Engineer: How does a nanobody grip a surface where greasy side chains lie among positive charges, covering the first without stranding the second? The target is a SirA family protein from Azospirillum.

Target: MSDHPLDTKGLQCPLPVLRARKAMKAIAVGDTLTVEATDPGSRKDFPAFCDATGNRLLSVEEVGGVLRFVIERLV

Starting nanobody, numbered sequentially: QVQLVESGGGLVQSGDSLRLSCTASGRISDLDEMGWYRQAPGKRRELVADIYRTVPMDYADSVKGRFTISRDNTKDTVYLQMNSLKPEDTAVYYCNAVIAKYFLEYWGKGTQVTVSS

The two are predicted to dock like this:
């Protein structure tokens, strides 16, 4: 299991999820993707993305206006 | 339903250029992102280039400076201009399109590009 960072700060919906979709294809099953985002729409988009794609949202955290999502690739 | 039809592939020599086209049809409003992937025998399908609306987003490192993606939203067509082709570019090239609102992804059937030395 490895963790892979993805920076989407400053990008607006739907760009953070579109970048995460591509990054998920480049990592191995069982790896995690840690996404940083500043667009508030990301709070709804990443859970929906994980549900629609069958991947697991492990955590959501916000520090100083930056949202951080940890997603496990399951498929 | 969205259907993607690729064209422009073929057999060329090293150093030549090709232009690939992909036209989307069907329920094509809200296509946010389109792009090109390629798969060589025995390798994983890899992203070549993608474009969000009409703004190019990413290129594979191996094609930067040689390939250019562009899109005509009025025709729902994405293009890949491939210059200075190398034998390493030999692959089936697949068109990809995404409706982000519903997380829907579509693929074309692919077009073969073969670059001989």
């Amino acid at each position: 299991m490895s963790d892979h960072p993805l920076d989407t700060k400053g990008l607006q919906c739907p760009l953070p999820v579109l970048r995460a979709r591509k990054a998920m294809k480049a990592i191995a099953v069982g790896d995690t993707l840690t996404v940083e985002a500043t667009d508030p729409g990301s709070r709804k988009d990443f859970p929906a993305f994980c549900d629609a794609t069958g991947n697991r949202l492990l955590s959501v955290e916000e520090v100083g206006g930056v949202l951080r999502f940890v997603i496990e690739r399951l498929v | 339903q969205v259907q993607l039809v690729e064209s422009g592939g073929g057999l060329v020599q090293s150093g030549d250029s090709l232009r690939l086209s992909c036209t989307a049809s069907g329920r094509i409003s809200d296509l946010d992102e389109m792009g090109w992937y390629r798969q060589a025998p025995g390798k994983r399908r890899e992203l070549v280039a993608d474009i969000y609306r009409t703004v190019p987003m990413d290129y594979a490192d191996s094609v930067k400076g040689r390939f250019t993606i562009s899109r005509d939203n009025t025709k729902d067509t994405v293009y890949l201009q491939m210059n200075s082709l190398k034998p390493e570019d030999t692959a089936v090239y697949y068109c990809n399109a995404v409706i982000a609102k519903y997380f829907l992804e579509y693929w074309g059937k692919g077009t073969q590009v073969t670059v001989s030395s």

Analyst: Every structure and binding effect here is computed, not measured.

Engineer: The first round makes E33N, D50N and F103L. Glu33 pairs with target Arg21 and Lys22, Asp50 with Lys22, and Phe103 rests on Val17, Ala48, Phe49 and Ala52. Does this compromise binding?

Analyst: Yes, in the prediction, so the start remains the working design. No reliable pose emerges; losing two charges and a ring may be too much.

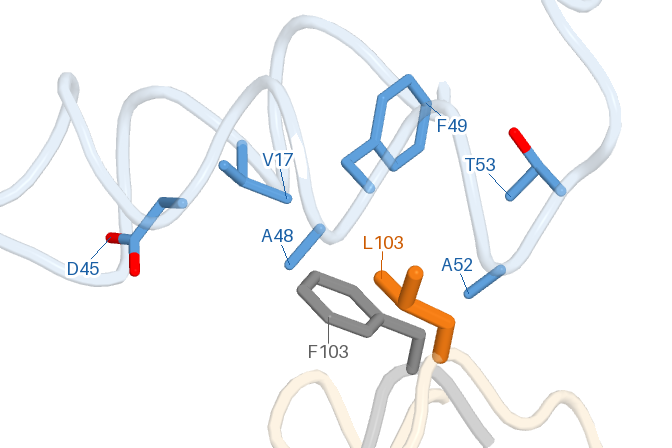
F103L overlaid on the earlier pose near target Val17 and Phe49, with old side chains gray, new ones orange and target residues blue. These views use one predicted model apiece and draw its polar contacts as dashes; some don't hold up in repeat predictions, and the text doesn't count them.

Engineer: Imagine D58S, N96Y and A100P. Asp58 pairs with target Arg19 and Lys22, Asn96 grazes Arg21, and Ala100 meets Pro14 and Leu18. How would affinity compare?

Analyst: Lower, as modelled, with uncertain placement. Serine gives up the charge, and proline may constrain CDR3.

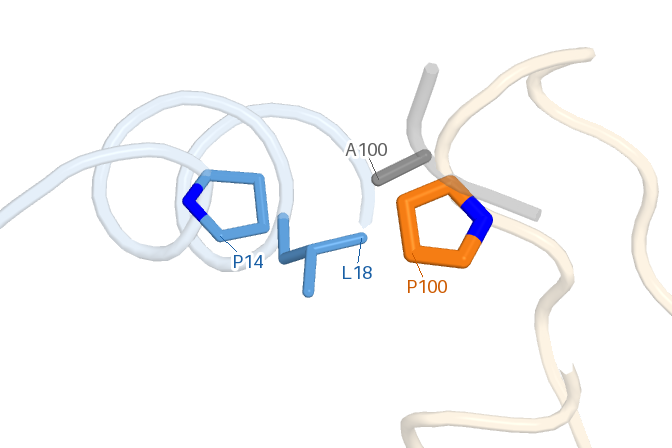
A100P beside target Pro14 and Leu18.

Engineer: How is binding affected by Y52V, M57E, V98M and A100Y? Tyr52 covers target Pro14, Leu15 and Leu18; Met57 brushes Leu15 and Arg19, Val98 brushes Leu18 and Arg21, and Ala100 sits as before.

Analyst: Positively, by prediction; all four mutations enter the working design. Tyr100 spans target Cys13, Pro14 and Val17 and hydrogen-bonds to Asp45. Glu57 pairs with Arg19, and Met98 lies against Leu18 and Arg21. These gains probably outweigh Val52 losing Pro14.

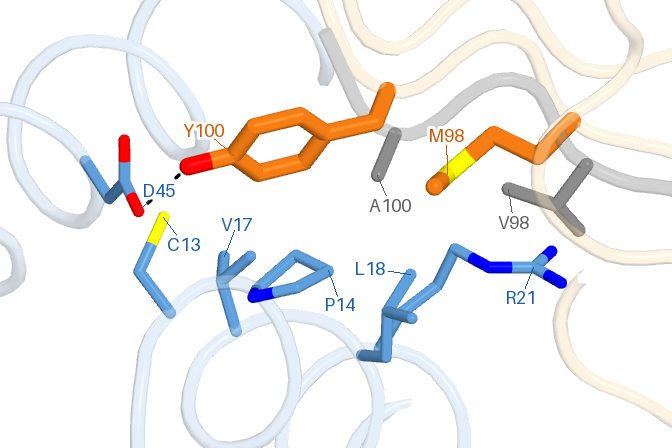
A100Y and V98M among target Pro14, Leu18, Arg21 and Asp45.

Engineer: Take E33L, V52Y and I99T. Glu33 contacts target Leu18 and Arg21, Val52 contacts Leu15 and Leu18, and Ile99 has no steady partner. Does binding suffer?

Analyst: No, predicted binding improves greatly, and all three are kept. Tyr52 regains target Pro14, Phe103's backbone hydrogen-bonds to Arg21, and Leu33 and Thr99 only skim Leu18. The ring's wider coverage may help, though nothing isolates it.

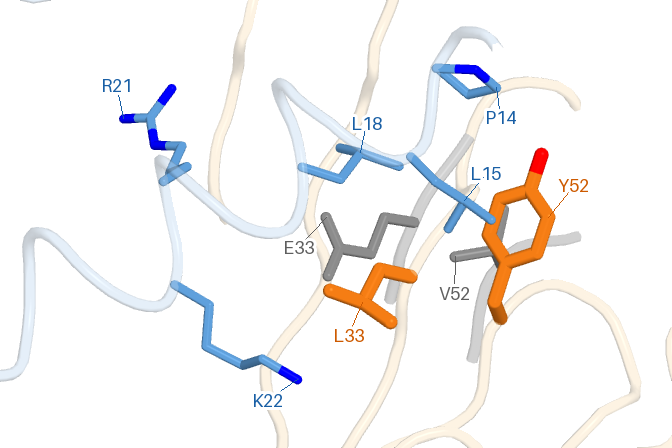
V52Y and E33L near target Pro14, Leu15 and Leu18.

Engineer: Picture D50E, Y52H, M98K and F103Y. Asp50 pairs with target Lys22, Met98 lies along Arg21 and Lys25, and both rings cover their hydrophobic patches. Where would affinity land?

Analyst: Far lower, computationally, without a dependable pose. Lys98 could be repelled by those positive neighbors, and both rings become more polar.

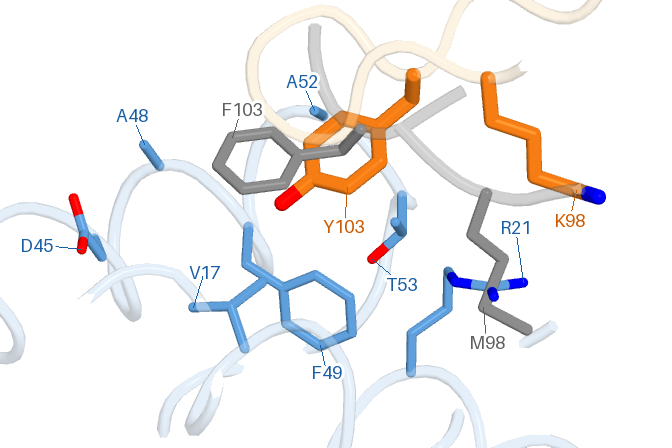
F103Y and M98K near target Arg21 and Phe49.

Engineer: What about L33E, M98V, Y100A and F103M? Leu33 skims target Leu18, Met98 meets Arg21 and Lys25, Tyr100 reaches Asp45, and Phe103 covers the Phe49 patch.

Analyst: Modelled binding falls sharply. Glu33 pairs with target Lys22, but Ala100 loses Cys13, Val17 and Asp45, while Met103 loses Ala48 and Ala52. The salt bridge apparently cannot replace that packing.

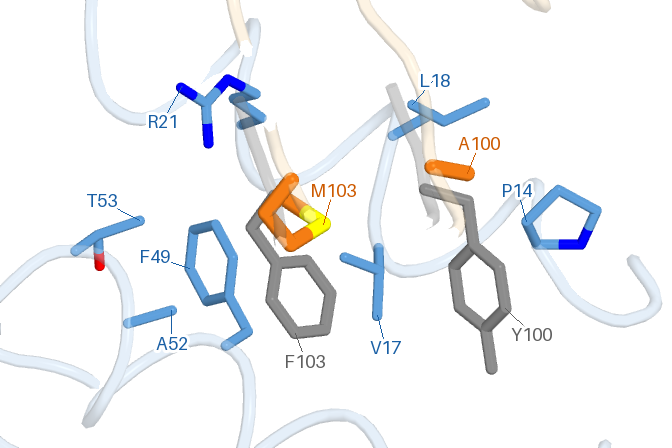
F103M and Y100A near target Pro14, Val17 and Phe49.

Engineer: Do Y52L, E57Q, L104R and E105R compromise binding? Tyr52 covers target Pro14, Leu15 and Leu18, Leu104 grazes Arg21, and Glu57 and Glu105 pair with Arg19 and Lys25.

Analyst: Yes, severely in the prediction, and the pose is unresolved. Removing acids and adding arginines probably sets positive against positive.

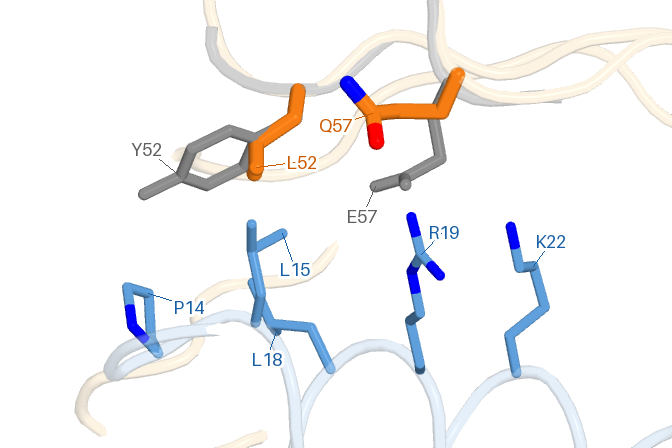
Y52L and E57Q overlaid on the earlier pose near target Leu15 and Arg19.

Engineer: Suppose D50G, M98A, Y100F and F103I, changing the partners of target Lys22, Arg21, Asp45 and Phe49, respectively. How would affinity compare?

Analyst: Much lower, as computed, with no trustworthy placement. Phenylalanine lacks the hydroxyl for target Asp45, but the lost charge and smaller side chains could matter as much.

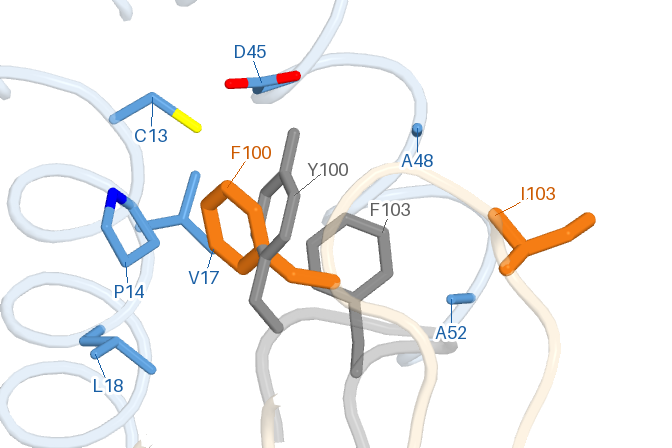
Y100F and F103I near target Val17, Asp45 and Ala48.

Engineer: How does binding respond to L33E, V55G, M98V and Y100A? Val55 has no lasting contact; the others touch target Leu18, Arg21 and Asp45, respectively.

Analyst: Very negatively, by prediction, and no clear pose forms. Phe103 stays this time, so keeping it seems insufficient.

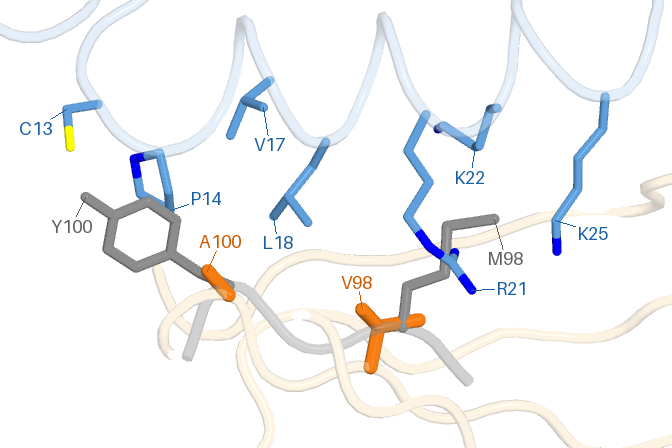
Y100A and M98V near target Pro14 and Arg21.

Engineer: Next come L33I, D50S, T99G and Y100L. Leu33 and Thr99 brush target Leu18, Asp50 pairs with Lys22, and Tyr100 stretches from Cys13 to Asp45. Is binding compromised?

Analyst: Yes, heavily in the model. Ile33 settles against target Leu18, but Ser50 and Gly99 lose contact, Leu100 keeps only Pro14, and Tyr52 leaves Leu15 and Leu18. Leucine seems to lack tyrosine's reach and polar tip.

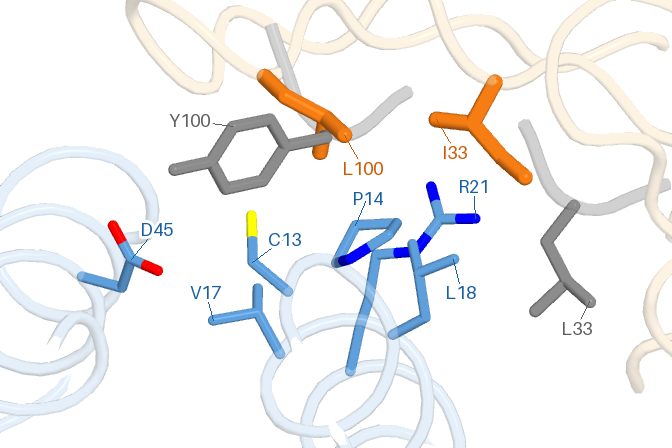
Y100L and L33I near target Pro14 and Leu18.

Engineer: Imagine L33E, M98V and Y100A again, at target Leu18, Arg21 and Asp45, now with L104A, where leucine grazes Arg21. What of affinity?

Analyst: Predicted to be far lower. Glu33 and Glu57 pair with target Lys22, yet Ala100 meets only Pro14 and Leu18, Val98 only Leu18, and Ala104 nothing steadily. The three recurring reversions are the likely liability.

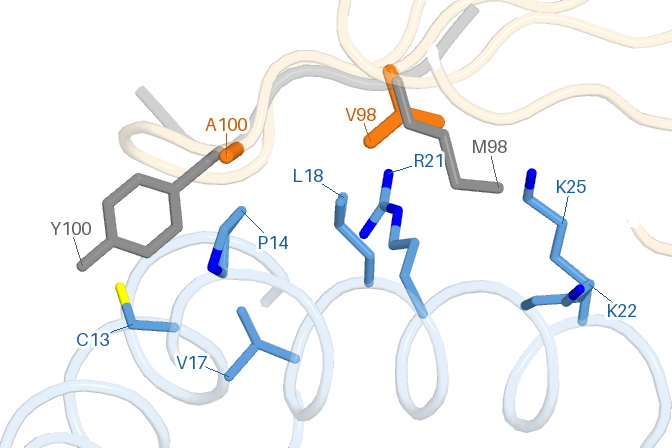
Y100A and M98V near target Pro14, Leu18 and Arg21.

Engineer: How is binding affected by D50G, E57V, Y100S and F103L? The acids pair with target Lys22 and Arg19, and the rings flank Val17.

Analyst: Computed binding drops steeply, leaving the placement doubtful. Charge pairing and aromatic coverage presumably disappear together.

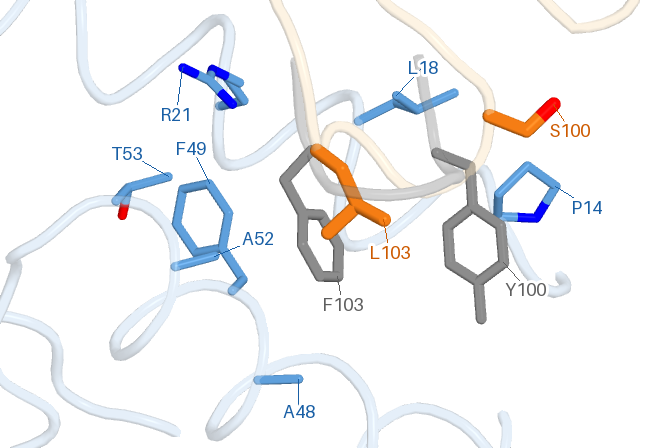
F103L and Y100S overlaid on the earlier pose near target Pro14 and Phe49.

Engineer: Do D32F, Y52L, E57F and D58E hurt binding? Asp32 skims target Leu18, Tyr52 covers it, and Glu57 and Asp58 pair with Arg19 and Lys22.

Analyst: Yes, greatly, as predicted, without a credible pose. Added hydrophobic bulk may be a poor trade for acids beside these positive residues.

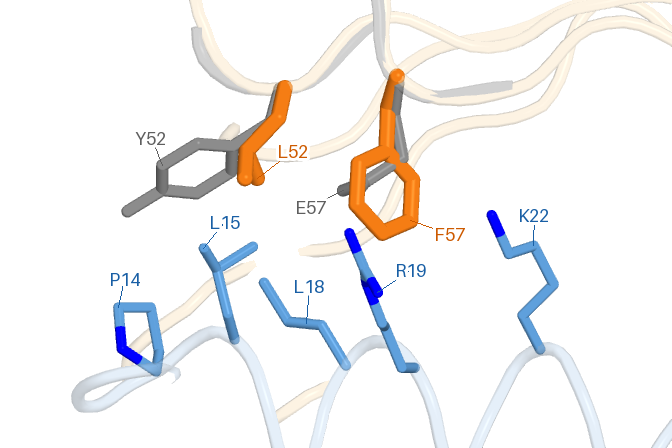
Y52L and E57F overlaid on the earlier pose near target Leu18 and Arg19.

Engineer: Consider T54K, K101R and E105D. Only Glu105 has a steady partner, target Lys25. How would affinity compare?

Analyst: Roughly unchanged in the model, so the working design stays. Asp105 pairs with target Arg21 and Lys25, while Lys54 and Arg101 remain free. Phe103 loses Ala52 and its backbone bond to Arg21, perhaps offsetting the gains.

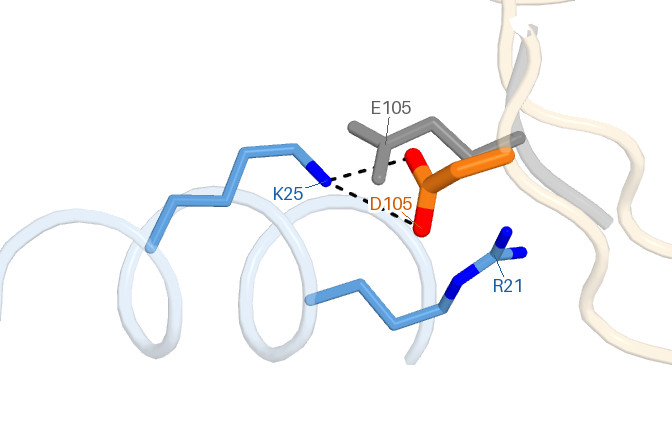
E105D beside target Arg21 and Lys25.

Engineer: What do D50Y, Y52V, N96D and E105W do to binding? Asp50 and Glu105 pair with target Lys22 and Lys25, Tyr52 covers Leu15, and Asn96 is free.

Analyst: Predicted binding is much worse, and the pose changes. Tyr50 and Asp96 meet target Lys44, Trp105 takes the Pro14 patch, and Val52 detaches. Asp96 also nears Asp45, probably unfavorably. The replaced acids may have helped orient the nanobody.

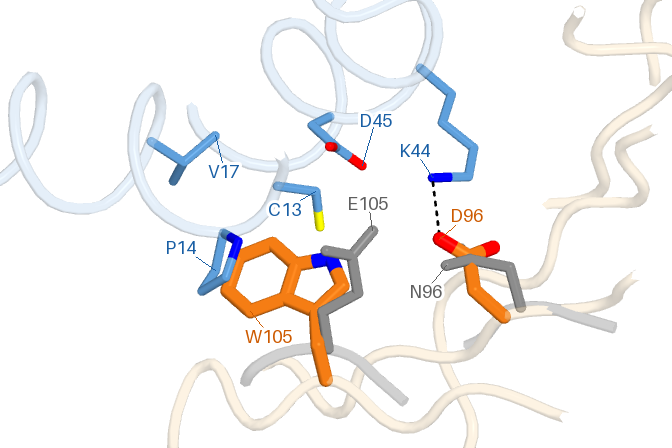
E105W and N96D near target Pro14, Lys44 and Asp45, with the old binder overlaid on the new pose.

Engineer: Take S29I, D30Y, R53G and E105D. Again, only Glu105 has a steady contact, with target Lys25. Is binding compromised?

Analyst: No, the prediction improves, and all four join the working design. Asp105 pairs with target Arg21 and Lys25, Asp32 meets Leu18, and Phe103 and Thr99's backbone engage Arg21. Ile29, Tyr30 and Gly53 make no lasting contact. Since E105D also appeared in a neutral round, contacts don't fully explain this; removing Arg53's positive charge might help.

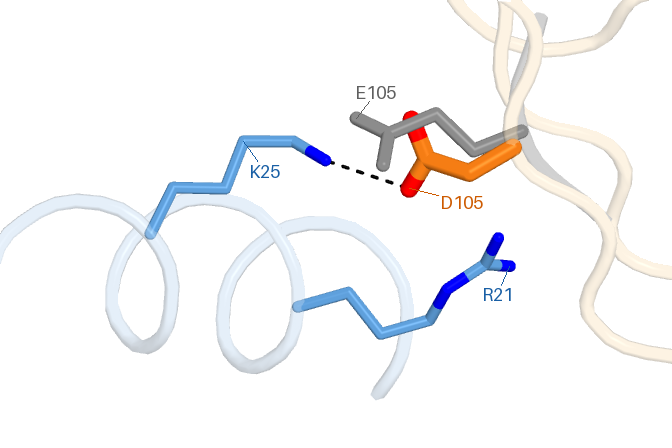
E105D with target Arg21 and Lys25.

Engineer: Imagine D50I, Y52A, E57D and Y100Q, replacing the partners of target Lys22, Leu15, Arg19 and Asp45. How would affinity fare?

Analyst: Far lower, by computation, with the pose undetermined. Glutamine can hydrogen-bond, but neither it nor alanine offers tyrosine's broad face, a plausible cost alongside the lost acid.

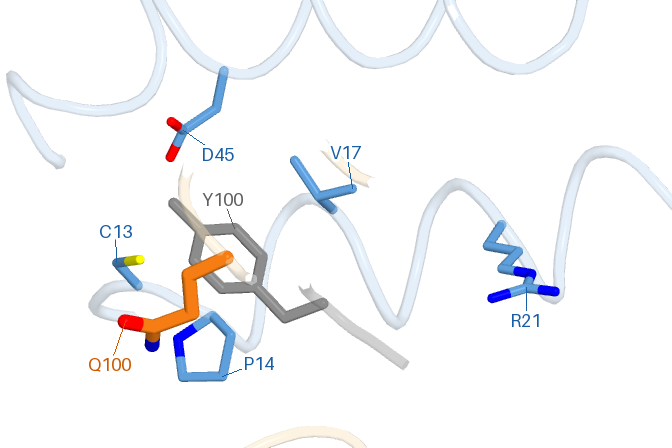
Y100Q near target Pro14, Val17 and Asp45.

Engineer: How is binding affected by E57G, N96A and M98T? Glu57 pairs with target Arg19, Asn96 brushes Lys25, and Met98 lies against Arg21.

Analyst: Very negatively, as modelled, with no convincing pose. The interface rings all remain, suggesting they need support from the acid or these neighbors.

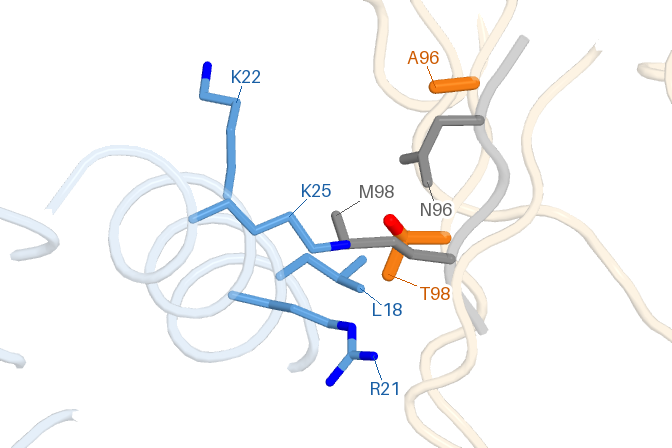
M98T and N96A near target Arg21 and Lys25.

Engineer: Which design comes out best, and what does this target want?

Analyst: The sixteenth round's design, predicted to bind far better than the start, with moderate confidence in its interface.

Final nanobody: QVQLVESGGGLVQSGDSLRLSCTASGRIIYLDLMGWYRQAPGKRRELVADIYGTVPEDYADSVKGRFTISRDNTKDTVYLQMNSLKPEDTAVYYCNAMTYKYFLDYWGKGTQVTVSS

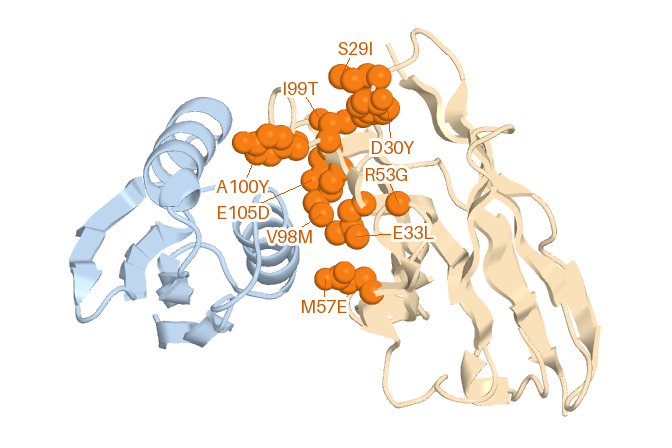
The final complex, target pale blue and binder pale orange, with side chains that differ from the start as orange spheres.

Analyst: The predictions favor aromatic rings over the hydrophobic patches: Tyr52 on target Pro14, Leu15 and Leu18; Tyr100 on Cys13, Pro14 and Val17, with a hydrogen bond to Asp45; and Phe103 on Val17, Ala48 and Phe49. They favor acids facing the positive residues: Asp50 and Asp58 at target Lys22, Glu57 at Arg19, and Asp105 at Arg21 and Lys25. Met98 supplies a long, uncharged side chain against target Arg21.

Mutations always came in groups, so individual credit is uncertain. Still, the predictions argue against shrinking the rings at 100 and 103, stripping those acids, or placing positive charges opposite the target's arginines and lysines.